The target is the nitrite reductase (NADH) small subunit from Bacteroidota: MTAYQTILPNQVTTWFRAGRTDQFPVGAGATIKYGQRQIAVFYFNRTQRWYACQNLCPHKLENVLGRGLIGEQDGVPKVACPLHKRTFSLETGENLNGDCPPVAVFPVRIEGGDVYVGFID

The starting nanobody, numbered sequentially along its chain, is: EVQLVESGGGLVQPGGSLRLSCAASGFPFEYAFMSWVRQAPGKGLEWIGRIGSNGLTIYNPSLKSLVTISRDNSKNTLYLQMNSLRAEDTATYYCARSSNGSTLGLDGLGIWGQGTTVTVSS

Modelled complex:
């Protein structure tokens, strides 16, 4: 099972080009691969913000978060797992239900119309 | 059964310090969002702050410099450290579990302890 660790912007050693901004769905997620890691990438059109988290939902250990329903409540961007509706902050990775482990989150940067996700190699 | 039990209240002189504890049981405390709330005699509820599962705290701006919230997940215990206490800090202090980590303040506080009373008097 792939282990994920949250990466802060100041820890990034490698910016992986995930694709063009227009290749990503608006108001939804898409899954990319970086080695053995599956990363869900989300674009929030209302705030024009990008987020990335592990695709693996920790509740039942299924690679599904890229298919999750995204939303915002009180300024907190979130994704709900499609299987059992466990919901995670896309800023902190915390389970907002308060009853299961968090997800790893990753920095996202847009440069020249390209989407980059930050990793530590 | 989910339970929250506050302790550590009592009589303290103005300028003093006090640490309150909240013992939690019956739920996975390490993943929970927890808040402290107080109610002065004859007044409404006042949200003090919240600590997330990652240890990040968010405080009521009017109280931010007066309190520190912390947690010890190995002991299933939430703490409230209060310093430089004044008479207006006299209140019953409650710990509470949030059902929704995306909200702040009094909203979504579904499980409450019984409270512990702090009296600040010379």
């Amino acid at each position: 099972m792939t282990a994920y660790q949250t990466i802060l912007p100041n820890q990034v050693t490698t910016w992986f080009r995930a694709g063009r901004t227009d290749q990503f769905p608006v108001g939804a997620g898409a899954t990319i691969k970086y080695g053995q890691r599956q990363i869900a990438v989300f674009y929030f059109n209302r705030t024009q913000r990008w987020y990335a988290c592990q695709n693996l939902c920790p509740h039942k250990l299924e690679n599904v978060l890229g298919r999750g329903l995204i939303g915002e409540q009180d300024g907190v961007p979130k994704v709900a797992c499609p299987l059992h509706k466990r919901t995670f902050s896309l800023e902190t990775g915390e389970n907002l239900n308060g009853d299961c482990p968090p997800v790893a989150v990753f920095p996202v940067r847009i440069e020249g119309g390209d989407v980059y996700v930050g990793f530590i190699d | 059964e989910v339970q929250l039990v506050e302790s550590g209240g009592g009589l303290v002189q103005p300028g003093g310090s006090l640490r309150l504890s909240c013992a939690a049981s019956g739920f996975p405390f390490e993943y929970a969002f927890m808040s402290w709330v107080r109610q002065a005699p004859g007044k409404g509820l006042e949200w003090i702050g919240r600590i997330g599962s990652n240890g990040l705290t968010i405080y009521n701006p009017s109280l931010k410099s007066l309190v520190t919230i912390s947690r010890d997940n190995s002991k299933n215990t939430l703490y409230l450290q209060m310093n430089s206490l004044r008479a207006e800090d006299t209140a019953t202090y409650y710990c509470a579990r949030s059902s929704n980590g995306s909200t702040l303040g009094l909203d979504g506080l579904g499980i409450w302890g019984q409270g512990t009373t702090v009296t600040v008097s010379s």

Every structure and outcome here reflects a computed view of the interface rather than a lab measurement.

## Variant 1: L56→I

With L56→I in place in CDR2, predicted binding stayed level with the start. Neither leucine nor its isomer made a steady contact with the target, so moving the side chain's branch probably had little to act on. L56 stayed.

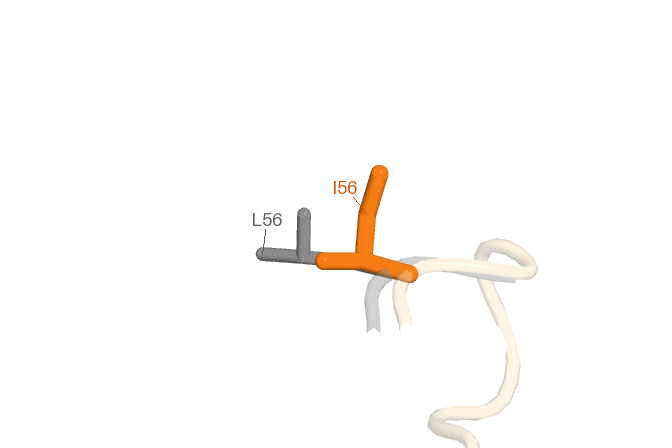
L56→I, with the old side chain gray and the new one orange; target residues, blue in close-ups, are too distant to appear here. These views use one predicted model apiece and draw its polar contacts as dashes; the description keeps to bonds found in a majority of the models.

## Variant 2: A32→R and S53→R

With A32→R in CDR1 and S53→R in CDR2, affinity was estimated to be far lower than that of the start. A32 had only grazed target G98, while S53 had hydrogen-bonded to target E94 through both backbone and side chain. The variant could not be placed reliably on the target. Long arginines may have crowded the interface, but this pair alone could not show which was responsible. Neither was kept.

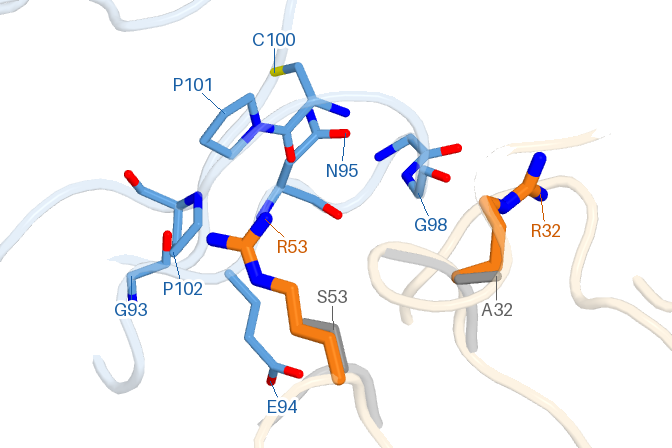
A32→R and S53→R laid onto the earlier pose, near target residues including E94, N95, G98 and P101.

## Variant 3: Y31→L

Modelled binding by the Y31→L variant trailed the start by a wide margin. This CDR1 tyrosine had rested against target D99, C100 and P101, and with leucine no dependable binding pose emerged. Aromatic rings often pack well against proline, and leucine probably could not replace that flat surface. Y31 stayed.

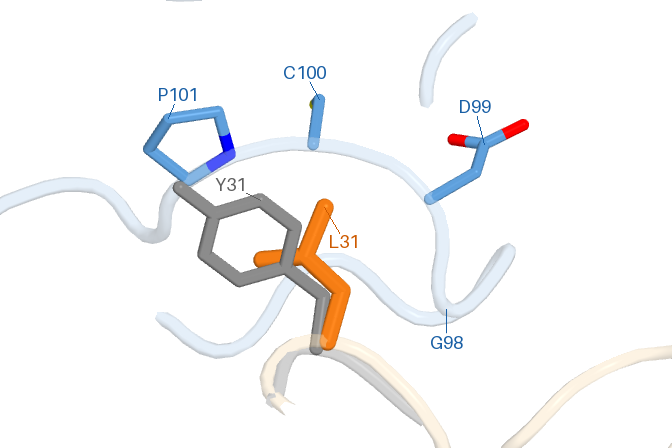
Y31→L laid onto the earlier pose, beside target G98, D99, C100 and P101.

## Variant 4: S53→R

With S53→R alone, the binder's hold was predicted to loosen sharply. Serine's hydrogen bonds to target E94 gave way to an uncertain pose, so this change was damaging even without A32→R. Arginine might look like a natural partner for glutamate, but it was probably too long for this spot. S53 stayed.

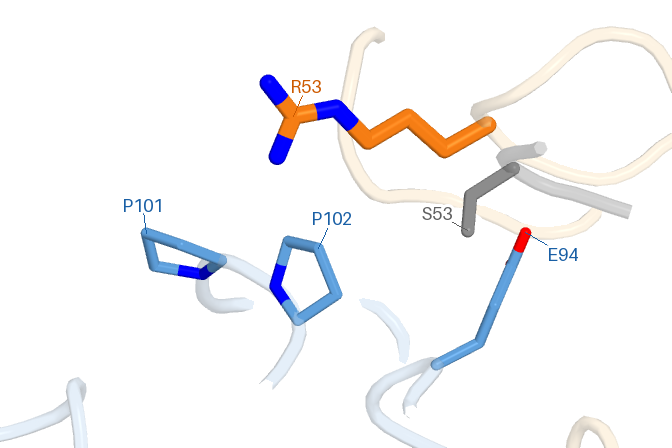
S53→R beside target E94, P101 and P102.

## Variant 5: S102→I

Next came S102→I in CDR3, which improved predicted binding. Serine had hydrogen-bonded to target Q73 and touched both Q73 and V76. Isoleucine gave up the bond, kept that packing and also reached target D74 and L96, while binder F33 gained contact with target G98. Covering the nonpolar valine and leucine was apparently worth more than the hydrogen bond. This became the best design so far.

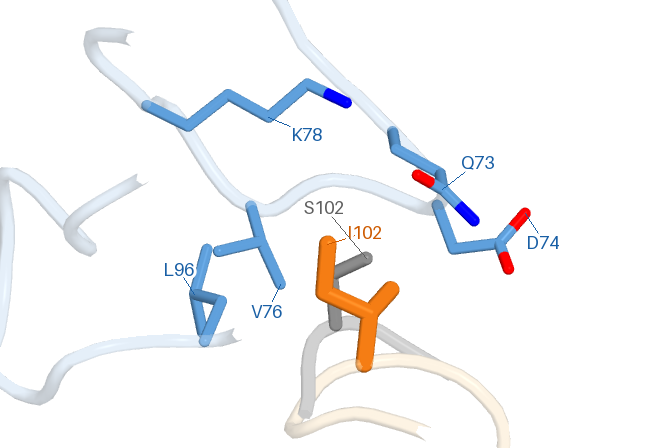
S102→I among target Q73, D74, V76, K78 and L96.

## Variant 6: N54→V and D107→S

Together, N54→V in CDR2 and D107→S in CDR3 seemed favorable to modelled binding. Valine preserved asparagine's backbone hydrogen bond and packing with target E94 and added contact with target P102, while binder L56 settled against target T92. Binder position 107 had no steady contact before or after. The contacts suggested a gain from nonpolar packing around CDR2, but the changes were not tested separately. Both were carried forward.

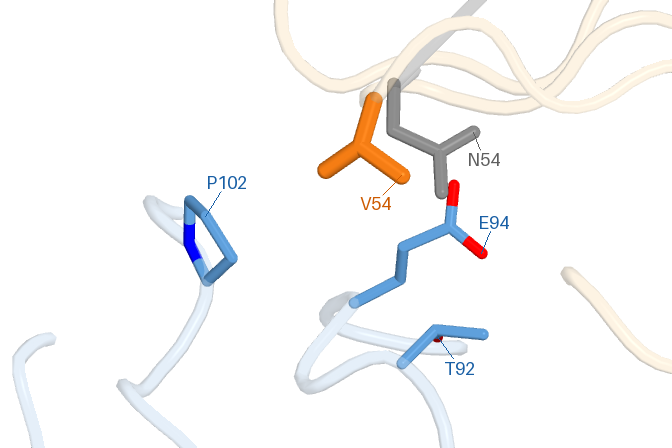
N54→V beside target T92, E94 and P102.

## Variant 7: S99→K

With S99→K added in CDR3, predicted binding rose. Serine and lysine both merely brushed target N97, so the contacts did not explain the gain. A positive charge may have suited a site containing target D74, E94 and D99, though no salt bridge appeared. K99 was kept in the binder.

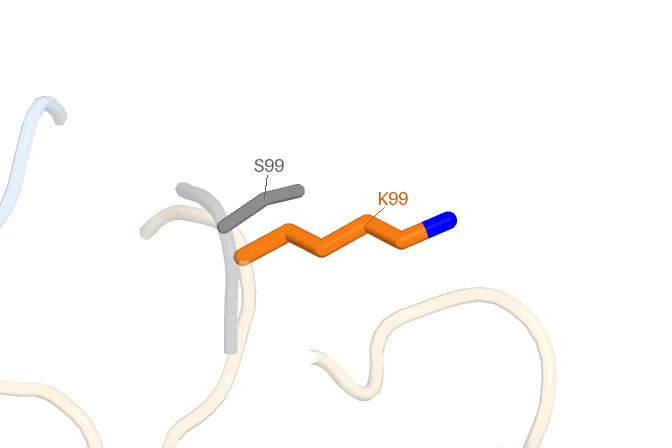
S99→K, with no target residue near enough to be drawn.

## Variant 8: L56→I

The L56→I variant's affinity was estimated to be close to that of the best design so far. Unlike in variant 1, the leucine now lay against target T92, and isoleucine did the same. Either aliphatic side chain apparently served for this contact, and L56 stayed.

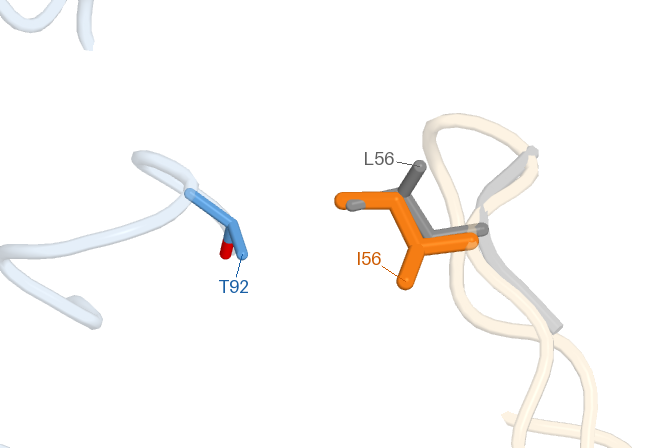
L56→I next to target T92.

## Variant 9: Y31→H and R97→Y

Computed binding with Y31→H in CDR1 and R97→Y in CDR3 fell far behind the best design so far. Histidine retained tyrosine's contacts with target D99, C100 and P101. Binder R97 had hydrogen-bonded to the backbone of target G98, which Y97 only skimmed. Losing that bond was a plausible cause, although the smaller ring at 31 could also have contributed. Both changes were dropped.

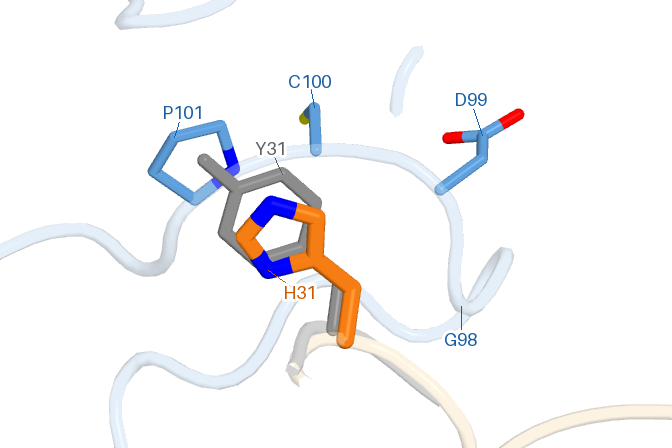
Y31→H against target G98, D99, C100 and P101.

## Variant 10: V54→I and S98→N

With V54→I in CDR2 and S98→N in CDR3 both present, the binder's hold was expected to tighten. Isoleucine kept the backbone hydrogen bond and packing with target E94 but lost valine's contact with target P102. Neither residue at binder position 98 engaged the target steadily. The contacts left the gain unexplained, and neither change could be credited alone. Both joined the best design so far.

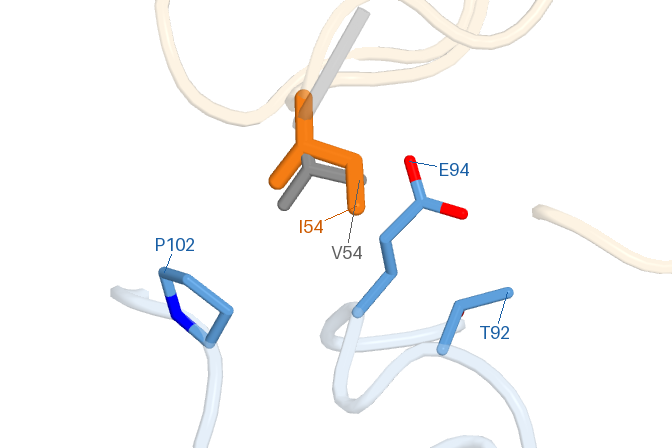
V54→I beside target T92, E94 and P102.

## Variant 11: S53→N

Then came S53→N, which greatly worsened predicted binding. Asparagine kept the backbone hydrogen bond to target E94, but its side chain bonded to the backbone of target N95 instead of to E94. Neighboring binder I54 also lost its backbone bond to E94. Taken with the arginine result, this suggested that even a modestly larger side chain disturbed the close fit of CDR2. S53 stayed.

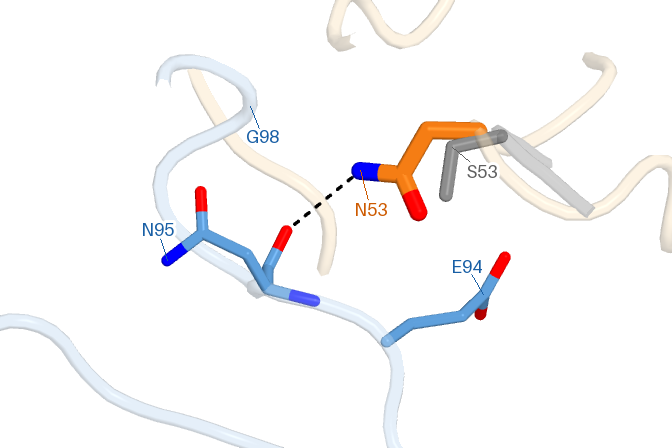
S53→N near target E94, N95 and G98.

## Variant 12: Y31→L

Placed in the best design so far, Y31→L appeared strongly unfavorable to modelled binding. Leucine still touched target D99 and C100 but missed P101. Elsewhere, binder S53 lost its side-chain bond to target E94, binder R97 its bond to target G98, and binder I102 its contact with target D74. The tyrosine may therefore have helped seat all three loops, which would also fit variant 3. Y31 stayed.

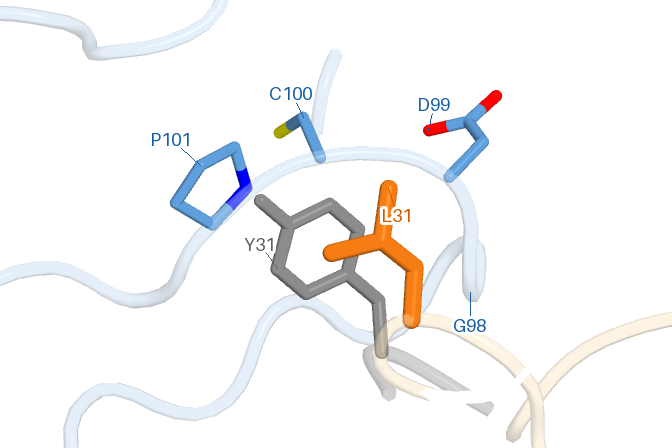
Y31→L beside target G98, D99, C100 and P101.

## Variant 13: I54→T and I102→S

With I54→T and I102→S in place, predicted binding fell steeply. Threonine kept isoleucine's contacts with target E94 and added a hydrogen bond to it. Serine regained its bond to target Q73 but no longer reached target D74 or L96, and binder F33 lost contact with target G98. The added polar bonds apparently did not repay the lost nonpolar packing. Neither change was kept.

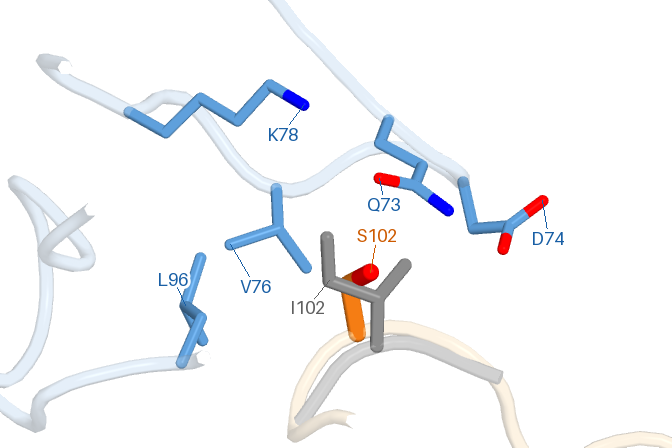
I102→S among target Q73, D74, V76, K78 and L96.

## Variant 14: R97→H and N100→F

With R97→H and N100→F in CDR3, affinity was estimated to be far below that of the best design so far. Histidine lost arginine's bond to the target G98 backbone and found no steady partner. Binder position 100 went from grazing target L96 to grazing target N97. The backbone bond with target L96 shifted from binder G101 to I102, which lost contact with target D74, suggesting that the loop had slipped. Either change could have contributed, and both were dropped.

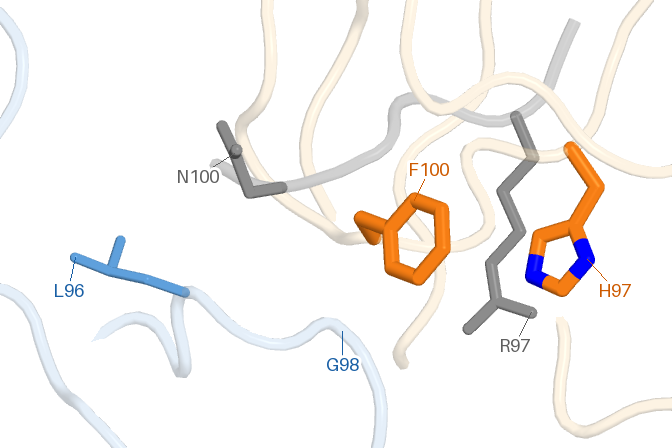
R97→H and N100→F near target L96 and G98.

## Variant 15: I54→T

Predicted binding with I54→T alone trailed the best design so far. Threonine again added a side-chain hydrogen bond to target E94, but binder S53 lost its own, so the hydroxyl may have disturbed its neighbor while offering less nonpolar surface. The drop was smaller than in variant 13, implying that I102→S had added to the damage there. I54 stayed.

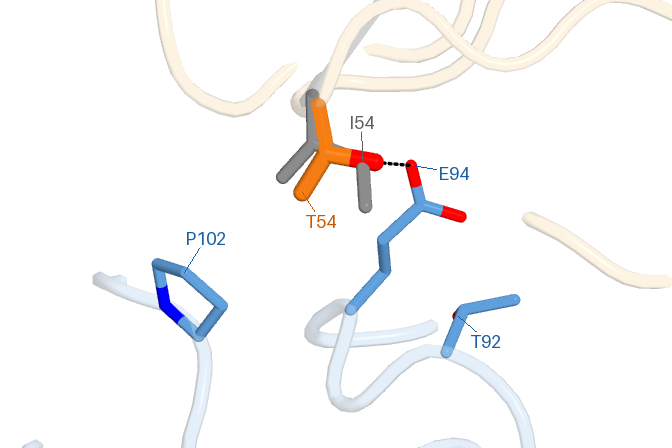
I54→T beside target T92, E94 and P102.

## Variant 16: G101→A and I102→S

With G101→A and I102→S present in CDR3, the binder's hold was predicted to loosen greatly. Alanine kept glycine's backbone bond with target L96 and also packed against it. Serine bonded to and touched target Q73 but lost isoleucine's contacts with target D74, V76 and L96. That lost packing was a likely cause, though alanine's own effect remained unknown. Neither change was kept.

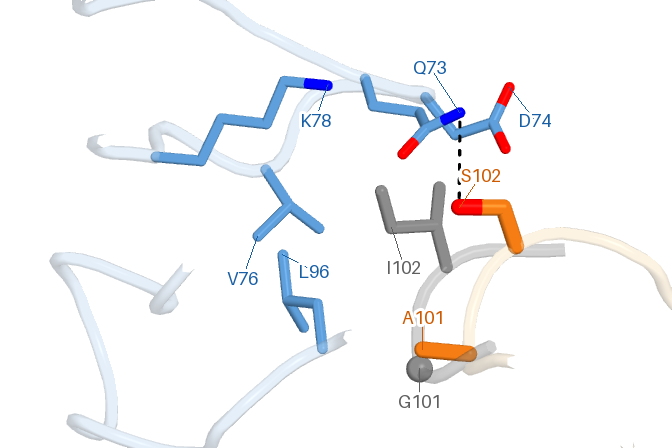
G101→A and I102→S among target Q73, D74, V76, K78 and L96.

## The resulting design

Variant 10 was the best overall, with a confidently modelled interface and predicted binding far better than the start. Its net changes were N54→I, S98→N, S99→K, S102→I and D107→S.

Its sequence was: EVQLVESGGGLVQPGGSLRLSCAASGFPFEYAFMSWVRQAPGKGLEWIGRIGSIGLTIYNPSLKSLVTISRDNSKNTLYLQMNSLRAEDTATYYCARNKNGITLGLSGLGIWGQGTTVTVSS

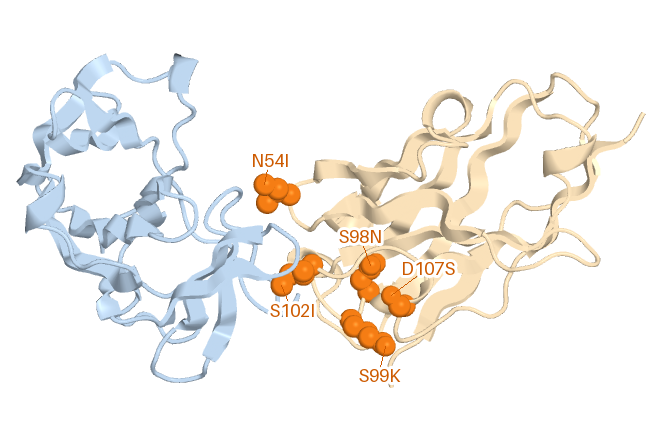
The whole final complex, with the target pale blue, the binder pale orange and side chains that differ from the start as orange spheres.

In CDR1, the predictions favored tyrosine at 31 lying across target D99, C100 and P101. Binder P28 and F33 added packing but were never varied. In CDR2, they favored a small serine at 53 hydrogen-bonding to target E94, followed by a branched nonpolar residue at 54. Leucine or isoleucine served at 56, against target T92.

In CDR3, they favored isoleucine at 102 covering target Q73, D74, V76 and L96, next to binder G101's backbone bond with target L96. Arginine at binder 97, reaching the target G98 backbone, looked worth keeping, although it was only replaced in paired changes. Lysine at binder 99 helped without a clear contact.

The predictions argued against enlarging binder S53, putting leucine at 31, or trading the isoleucines at 54 and 102 for small polar residues, even when the trade offered a new hydrogen bond.